# Mutating a minibinder against a universal stress protein

The target was a member of the universal stress protein family from Gammaproteobacteria.

Target sequence: MALPEIKTILYTSSLGAQTRPVFRQAVQLAHNLKARVIMLHVVEPVGEMGRALIHSYLPDDVIKKMHDEGINRVLEQMKERLEKFRDEELKAIDRDFDFDIEPVVAEGQHAETILRQAEKLGADLIVMGQENTFGHHSPTTHHVVRQAKIPVFVVPTGKQYL

Starting binder sequence: SLRERILESLTDQLIDLFAKTKTAQDELANNPTEDTKKTHQKFAGQLLDVAKAYVAVAGIEPKIKPTTQELVEAMAETN

This is the structural model for those sequences.
Amino acid sequence: MALPEIKTILYTSSLGAQTRPVFRQAVQLAHNLKARVIMLHVVEPVGEMGRALIHSYLPDDVIKKMHDEGINRVLEQMKERLEKFRDEELKAIDRDFDFDIEPVVAEGQHAETILRQAEKLGADLIVMGQENTFGHHSPTTHHVVRQAKIPVFVVPTGKQYL
Amino acid sequence: SLRERILESLTDQLIDLFAKTKTAQDELANNPTEDTKKTHQKFAGQLLDVAKAYVAVAGIEPKIKPTTQELVEAMAETN
């Protein structure tokens, strides 16, 4: 019987103002554990009412092309933003790290997609922030903690720690 | 033809504005400010305007005709 190992950390990023402390904690853990990091950003789909409105004006083939090609541009843009964020934060830390940090972008509902990607990518630990951008407890984090089948490391990011 | 070229240009605009609207929606959800709200509303409005232009140039009837109430509710919807 072997002790649990953490080789792959899934870090979830909102790309919002409070993601830096969460990222830095994930990097610290990866350094100490010699684990690789997956940086996941989730893009939510268009809401049902917005979809219904678009369907009232456009042929189905145009809608499909608009979505399929448009979402690819969104995913590429978000991946570039993750890469830029990663590179800027690693430079600011001014340390040599010997592990992979791989950006991944996915479309879907936040908590469900985080859990699905954690399983798909073989994550051993999820790292995410406690608060949303308003400083309130994140509903996404709450849902992930309740449903995850692997450890979840929740990073407090609120100004109350100062 | 000219009409076909215009429709292709409008389709390219639809793709671009869909991407901008989705990006702005993501920014609003993750950093809600008056600026991110205005940006999302701007691109969503532009997307709708180009969709209407596409229909006018294509000379087609919309396949779905929502009620006035449904349109009012959709315009008031927040993501």
């Amino acid at each position: 019987m072997a002790l649990p190992e953490i080789k792959t950390i899934l870090y979830t990023s909102s790309l919002g103002a409070q993601t830096r402390p969460v990222f830095r904690q994930a990097v610290q853990l990866a350094h100490n554990l010699k684990a690789r990091v997956i940086m996941l950003h989730v893009v939510e789909p268009v809401g049902e009412m917005g979809r219904a409105l678009i369907h009232s004006y456009l042929p189905d083939d145009v809608i499909k092309k608009m979505h399929d090609e448009g979402i690819n541009r969104v995913l590429e843009q978000m991946k570039e933003r993750l890469e830029k964020f990663r590179d800027e934060e690693l430079k600011a830390i001014d340390r040599d790290f010997d592990f992979d940090i791989e950006p991944v972008v996915a479309e879907g509902q936040h908590a469900e997609t985080i859990l699905r990607q954690a399983e798909k990518l073989g994550a051993d630990l999820i790292v995410m922030g406690q608060e949303n951008t308003f400083g309130h407890h994140s509903p996404t984090t709450h849902h992930v903690v309740r449903q995850a089948k692997i450890p979840v490391f929740v990073v407090p990011t609120g100004k109350q720690y100062l | 033809s000219l009409r076909e070229r215009i429709l292709e240009s409008l389709t390219d605009q639809l793709i671009d504005l869909f991407a901008k609207t989705k990006t702005a929606q993501d920014e609003l959800a993750n950093n809600p400010t008056e600026d991110t709200k205005k940006t999302h509303q701007k691109f969503a409005g532009q997307l709708l305007d180009v969709a209407k232009a596409y229909v006018a140039v294509a000379g087609i009837e919309p396949k779905i005709k929502p009620t006035t109430q449904e349109l009012v509710e959709a315009m008031a919807e927040t993501n």

All structures and binding outcomes here were predicted by computation, and none was measured.

## Step 1: R5K and Q25R

In predicted binding, R5K with Q25R made the binder far inferior to the starting design, which remained the template. Neither helix 1 position had held a consistent contact with the target, and the variant could not be placed on it reliably. The contacts did not explain the drop.

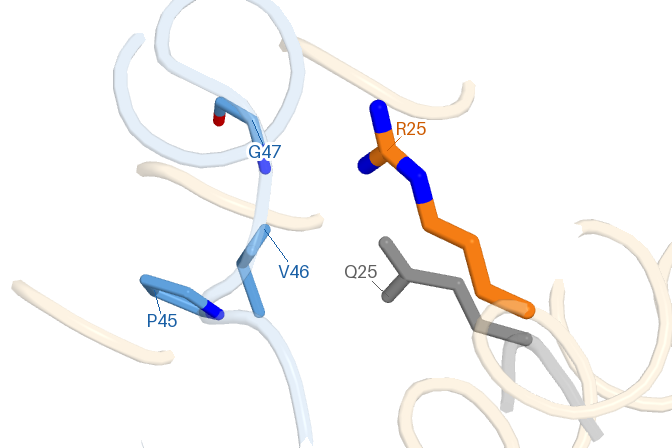
Q25R near target P45, V46 and G47, with the variant overlaid on the template's pose (old side chain gray, new one orange, target residues blue). The close-ups each come from a single predicted structure, whose polar contacts are dashed; the text follows the consensus of the predictions, so the two can differ.

## Step 2: N31Y

The predicted effect of N31Y on binding was neutral. The binder's loop asparagine had only grazed target T133, whereas tyrosine rested against target G16 and A17. Elsewhere, binder T78 gained packing and a hydrogen bond with target E44. The extra contacts brought no clear advantage, and the template kept N31.

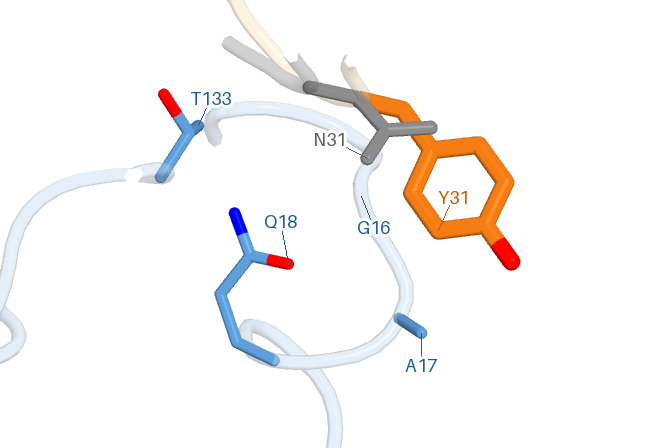
N31Y beside target G16, A17, Q18 and T133.

## Step 3: D26W and E77V

D26W with E77V was expected to leave affinity intact. On helix 1, tryptophan preserved the aspartate's hydrogen bond to target H41 and added packing against target L15, H41, M78 and R81. In the binder's tail, V77 met target E44, where glutamate had brushed M49 and G50. Binder N30 and A74 lost their packing on target S14 and M49, respectively, perhaps cancelling the gains. Neither mutation was kept.

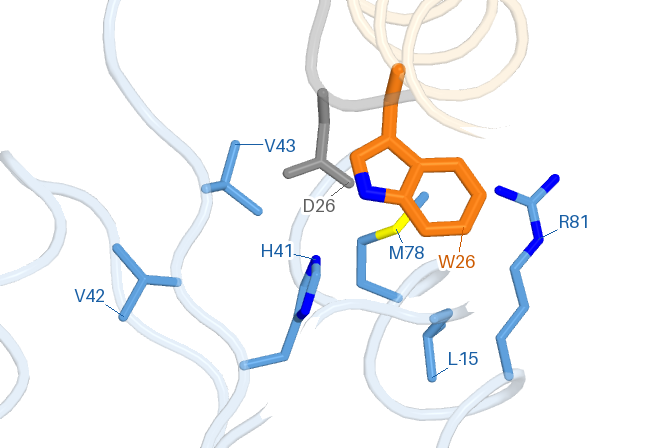
D26W among target L15, H41, M78 and R81.

## Step 4: A19E and K22H

With A19E and K22H in helix 1, binding was predicted to be poorer, so the template stood. H22 retained the lysine's hydrogen bond to the target E44 backbone and its contact with V46, adding V43 and V74. Binder A19 had sat against target G70 and R73; glutamate lay against R73 and V74, and the salt bridge from binder D16 to R73 disappeared. The larger acid may have disturbed that pairing, although neither mutation was tested alone.

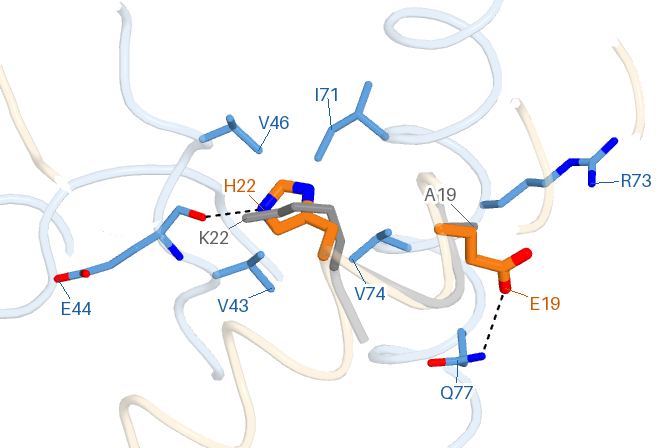
K22H and A19E with target V43, E44, V46, R73 and V74.

## Step 5: L14F and K22Y

L14F with K22Y left the binder far inferior to the template in modelled binding and was dropped. On helix 1, L14 had lain against target L58 and M66, while K22 engaged target E44 and V46. The variant had no dependable bound arrangement. Two added rings may have crowded this face, but either could have been responsible.

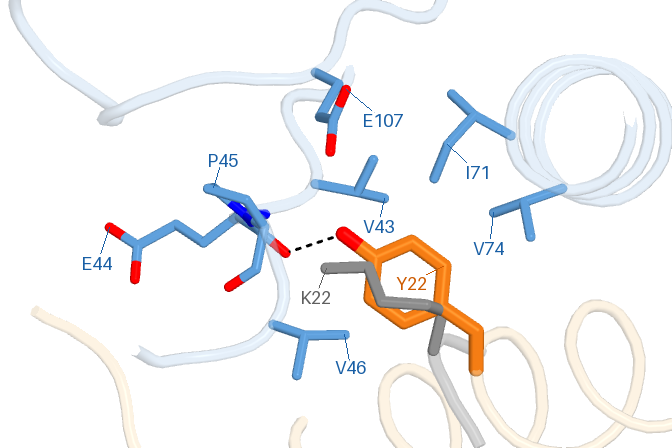
K22Y near target E44, P45, V46 and V74.

## Step 6: K22R

The computed effect of K22R was neutral, and lysine stayed. Arginine maintained the hydrogen bond to the target E44 backbone and the V46 contact, reached target P45 and V74, and formed a salt bridge with E107. Either long, flexible, positive side chain seemed adequate here.

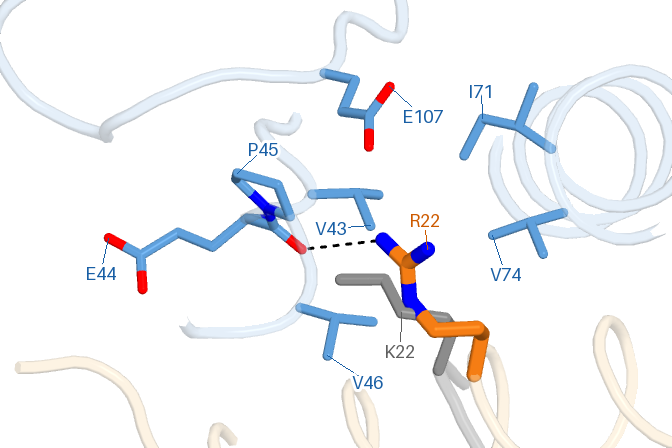
K22R with target E44, P45, V46, V74 and E107.

## Step 7: F18V

F18V was expected to lower affinity sharply and was rejected. The phenylalanine on helix 1 had nestled among target V46, M66, H67 and G70; with valine, no convincing complex emerged. Valine was probably too short to fill that space, and its branched side chain is also less suited to a helix.

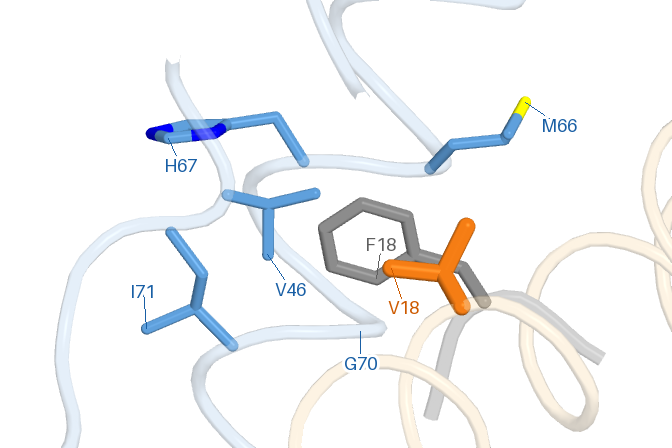
F18V amid target V46, M66, H67 and G70.

## Step 8: T23Q and A51W

With T23Q and A51W, binding was predicted to be much poorer, and the template was unchanged. T23 on helix 1 had hydrogen-bonded to target Q77 and touched M78, while A51 on helix 2 had met target L58. The variant's placement was uncertain. A disrupted hydrogen bond or an oversized tryptophan could each have accounted for the result.

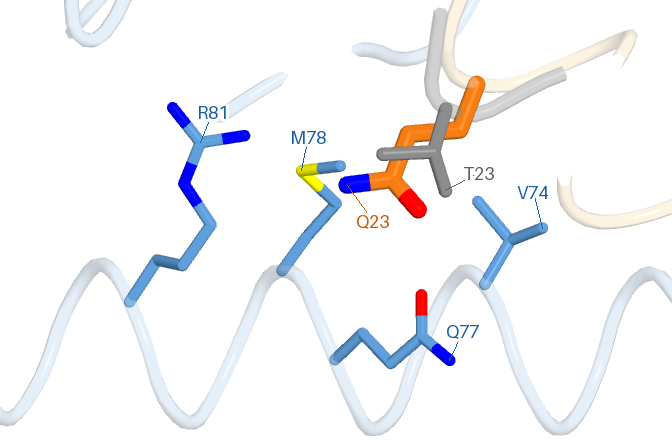
T23Q, overlaid on the template's pose, near target V74, Q77, M78 and R81.

## Step 9: A51M

In predicted binding, A51M made the binder far superior to the template. Alanine had reached only target L58, but methionine spanned I54, Y57 and L58. Binder K63 and M75 also picked up contacts with target S56 and V46, respectively. A flexible, nonpolar side chain probably filled space that alanine had left empty on this hydrophobic patch. This variant became the template.

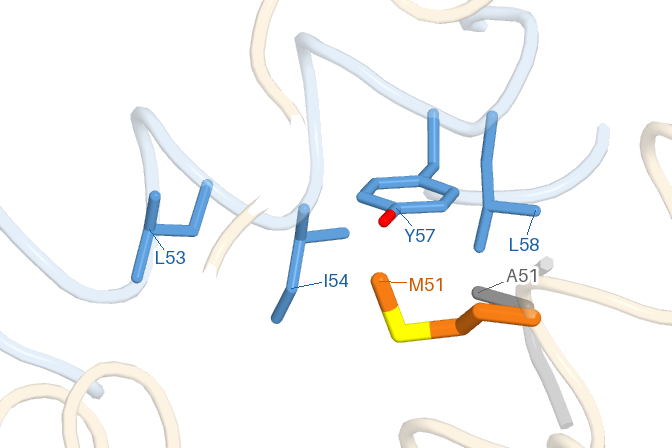
A51M against target L53, I54, Y57 and L58.

## Step 10: M51K and E77W

The modelled effect of M51K with E77W was severely detrimental, and both were discarded. Binder M51 had covered target I54, Y57 and L58, whereas E77 had merely skimmed target P45, G47 and M49. No trustworthy binding geometry remained. Placing a charge on the hydrophobic patch was a plausible cause, though the tryptophan could have contributed.

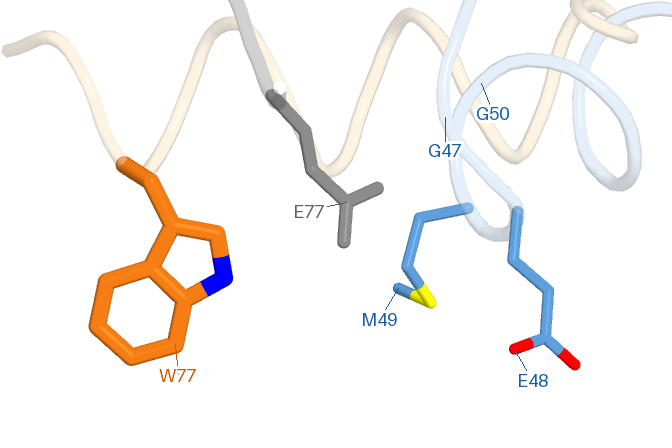
E77W, overlaid on the template's pose, beside target G47, E48, M49 and G50.

## Step 11: T11V and V55A

T11V with V55A was expected to raise affinity, and both entered the template. On helix 1, valine kept the threonine's contact with target K65 and added V62, plausibly because a methyl group suited that nonpolar neighbor better than a hydroxyl. On helix 2, the smaller A55 still touched target Y57.

The following binder loop adjusted too: P62 gained target S56, I64 gained target A52, and K63 changed its hydrogen bonding to S56 while losing its packing there. Binder M75 lost target I54. The benefit could not be assigned to either mutation alone.

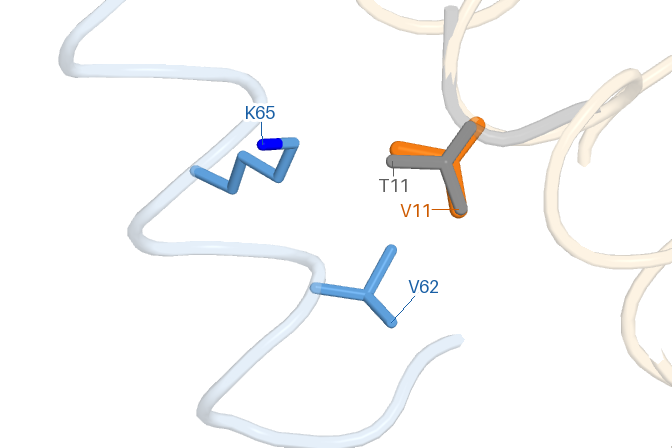
T11V next to target V62 and K65.

## Step 12: F18Y and E77N

With F18Y and E77N, binding was predicted to be comparable, and neither was adopted. Tyrosine held on to target V46, M66 and H67 but not G70, consistent with this site favoring an aromatic ring. In the binder's tail, N77 replaced glancing contacts with a hydrogen bond to target G47, and N79 formed one with target E48. Both joined backbone to backbone, so neither used an asparagine side chain.

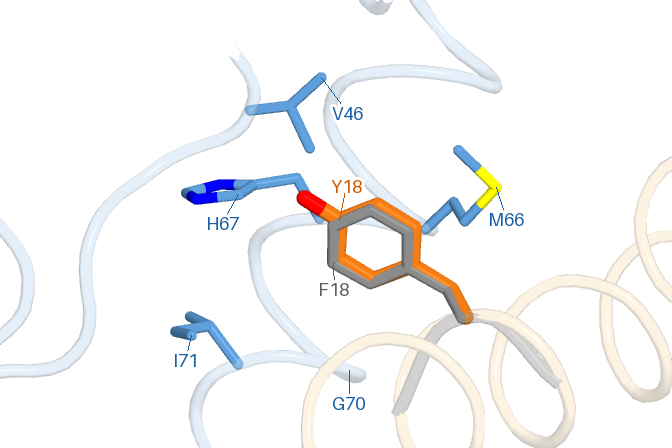
F18Y amid target V46, M66, H67 and G70.

## Step 13: E27D and L71F

E27D with L71F made the binder superior to the template in computed binding, and both were carried forward. The shorter acid on helix 1 preserved the salt bridge to target R81. On helix 3, leucine had contacted target L53, while phenylalanine covered both L53 and I54. Binder M75 regained target I54, and binder I64 lost target A52. Broader hydrophobic coverage was a reasonable explanation, but a contribution from D27 could not be excluded.

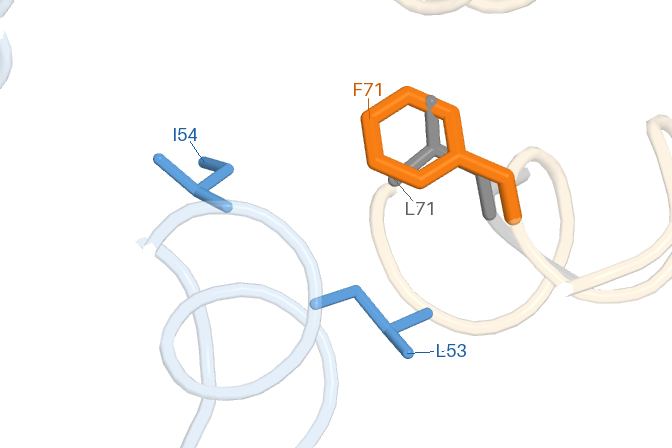
L71F against target L53 and I54.

## Step 14: E8D and K65L

The predicted effect of E8D with K65L was neutral, leaving the template as it was. Neither acid at position 8 of helix 1 made a lasting target contact, and binder loop position 65 only grazed target Y57 as either lysine or leucine. Both sites appeared peripheral.

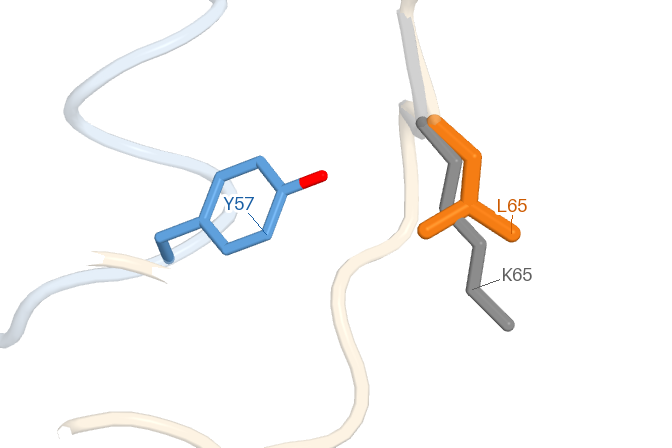
Binder K65L near target Y57.

## Step 15: L48I

L48I was expected to leave affinity about the same and was not retained. Leucine on helix 2 had rested against target Y57, which isoleucine scarcely reached. Several other binder residues also touched that ring, perhaps making this contact dispensable.

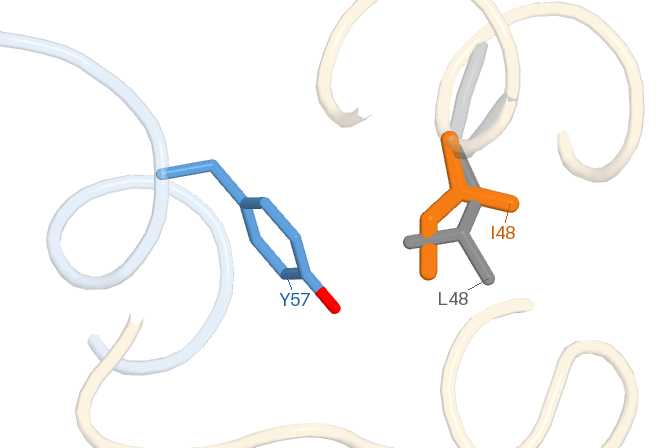
L48I beside target Y57.

## Step 16: L47F and A74I

With L47F and A74I, modelled binding was comparable, and the template stayed. On helix 2, phenylalanine turned a faint contact with target M66 into packing against I54 and M66. On helix 3, isoleucine kept the alanine's contact with target M49 and added L53. However, binder F71 lost target I54, suggesting that the larger side chains partly competed for surface already covered.

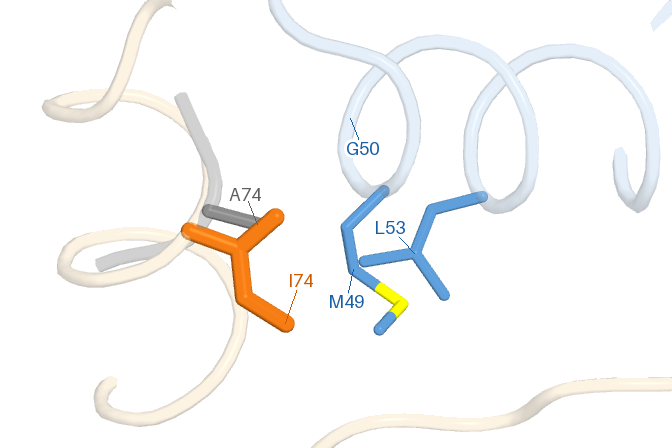
A74I with target M49, G50 and L53.

## The best design and what the target favored

The best design came from step 13 and carried T11V, E27D, A51M, V55A and L71F. It was predicted to bind far better than the start, with a confidently modelled interface.

Final binder sequence: SLRERILESLVDQLIDLFAKTKTAQDDLANNPTEDTKKTHQKFAGQLLDVMKAYAAVAGIEPKIKPTTQEFVEAMAETN

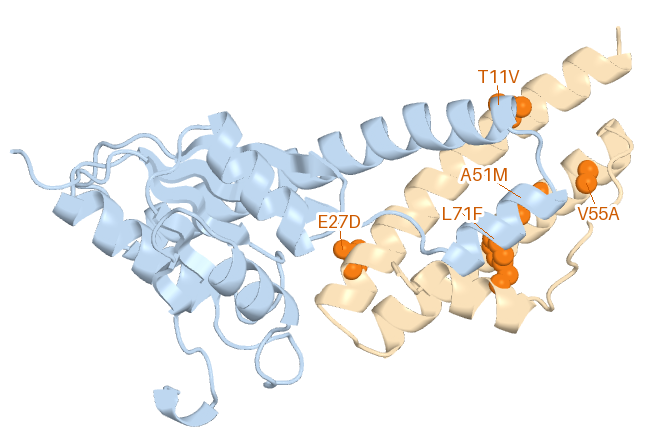
The whole final complex, with the target pale blue, the binder pale orange and side chains that differ from the start as orange spheres.

The predictions favored nonpolar coverage of target L53, I54, Y57 and L58, most clearly by methionine at binder position 51, and an aromatic ring at position 18 against target V46, M66 and H67. Binder V11 with A55, and F71 with D27, were favored as pairs. Along helix 1, the best design retained L14, a small A19, acids at 16 and 27 facing target R73 and R81, and hydrogen bonds from T23, D26 and N30 to target Q77, H41 and S14. Lysine or arginine served at position 22.

The predictions argued most directly against shrinking binder F18 to valine. Paired mutations also cast doubt on lysine or tryptophan at 51, glutamate at 19, and rings at 14 or 22. Extra contacts from positions 26, 31, 47 and 74 brought no clear predicted gain in the variants tried.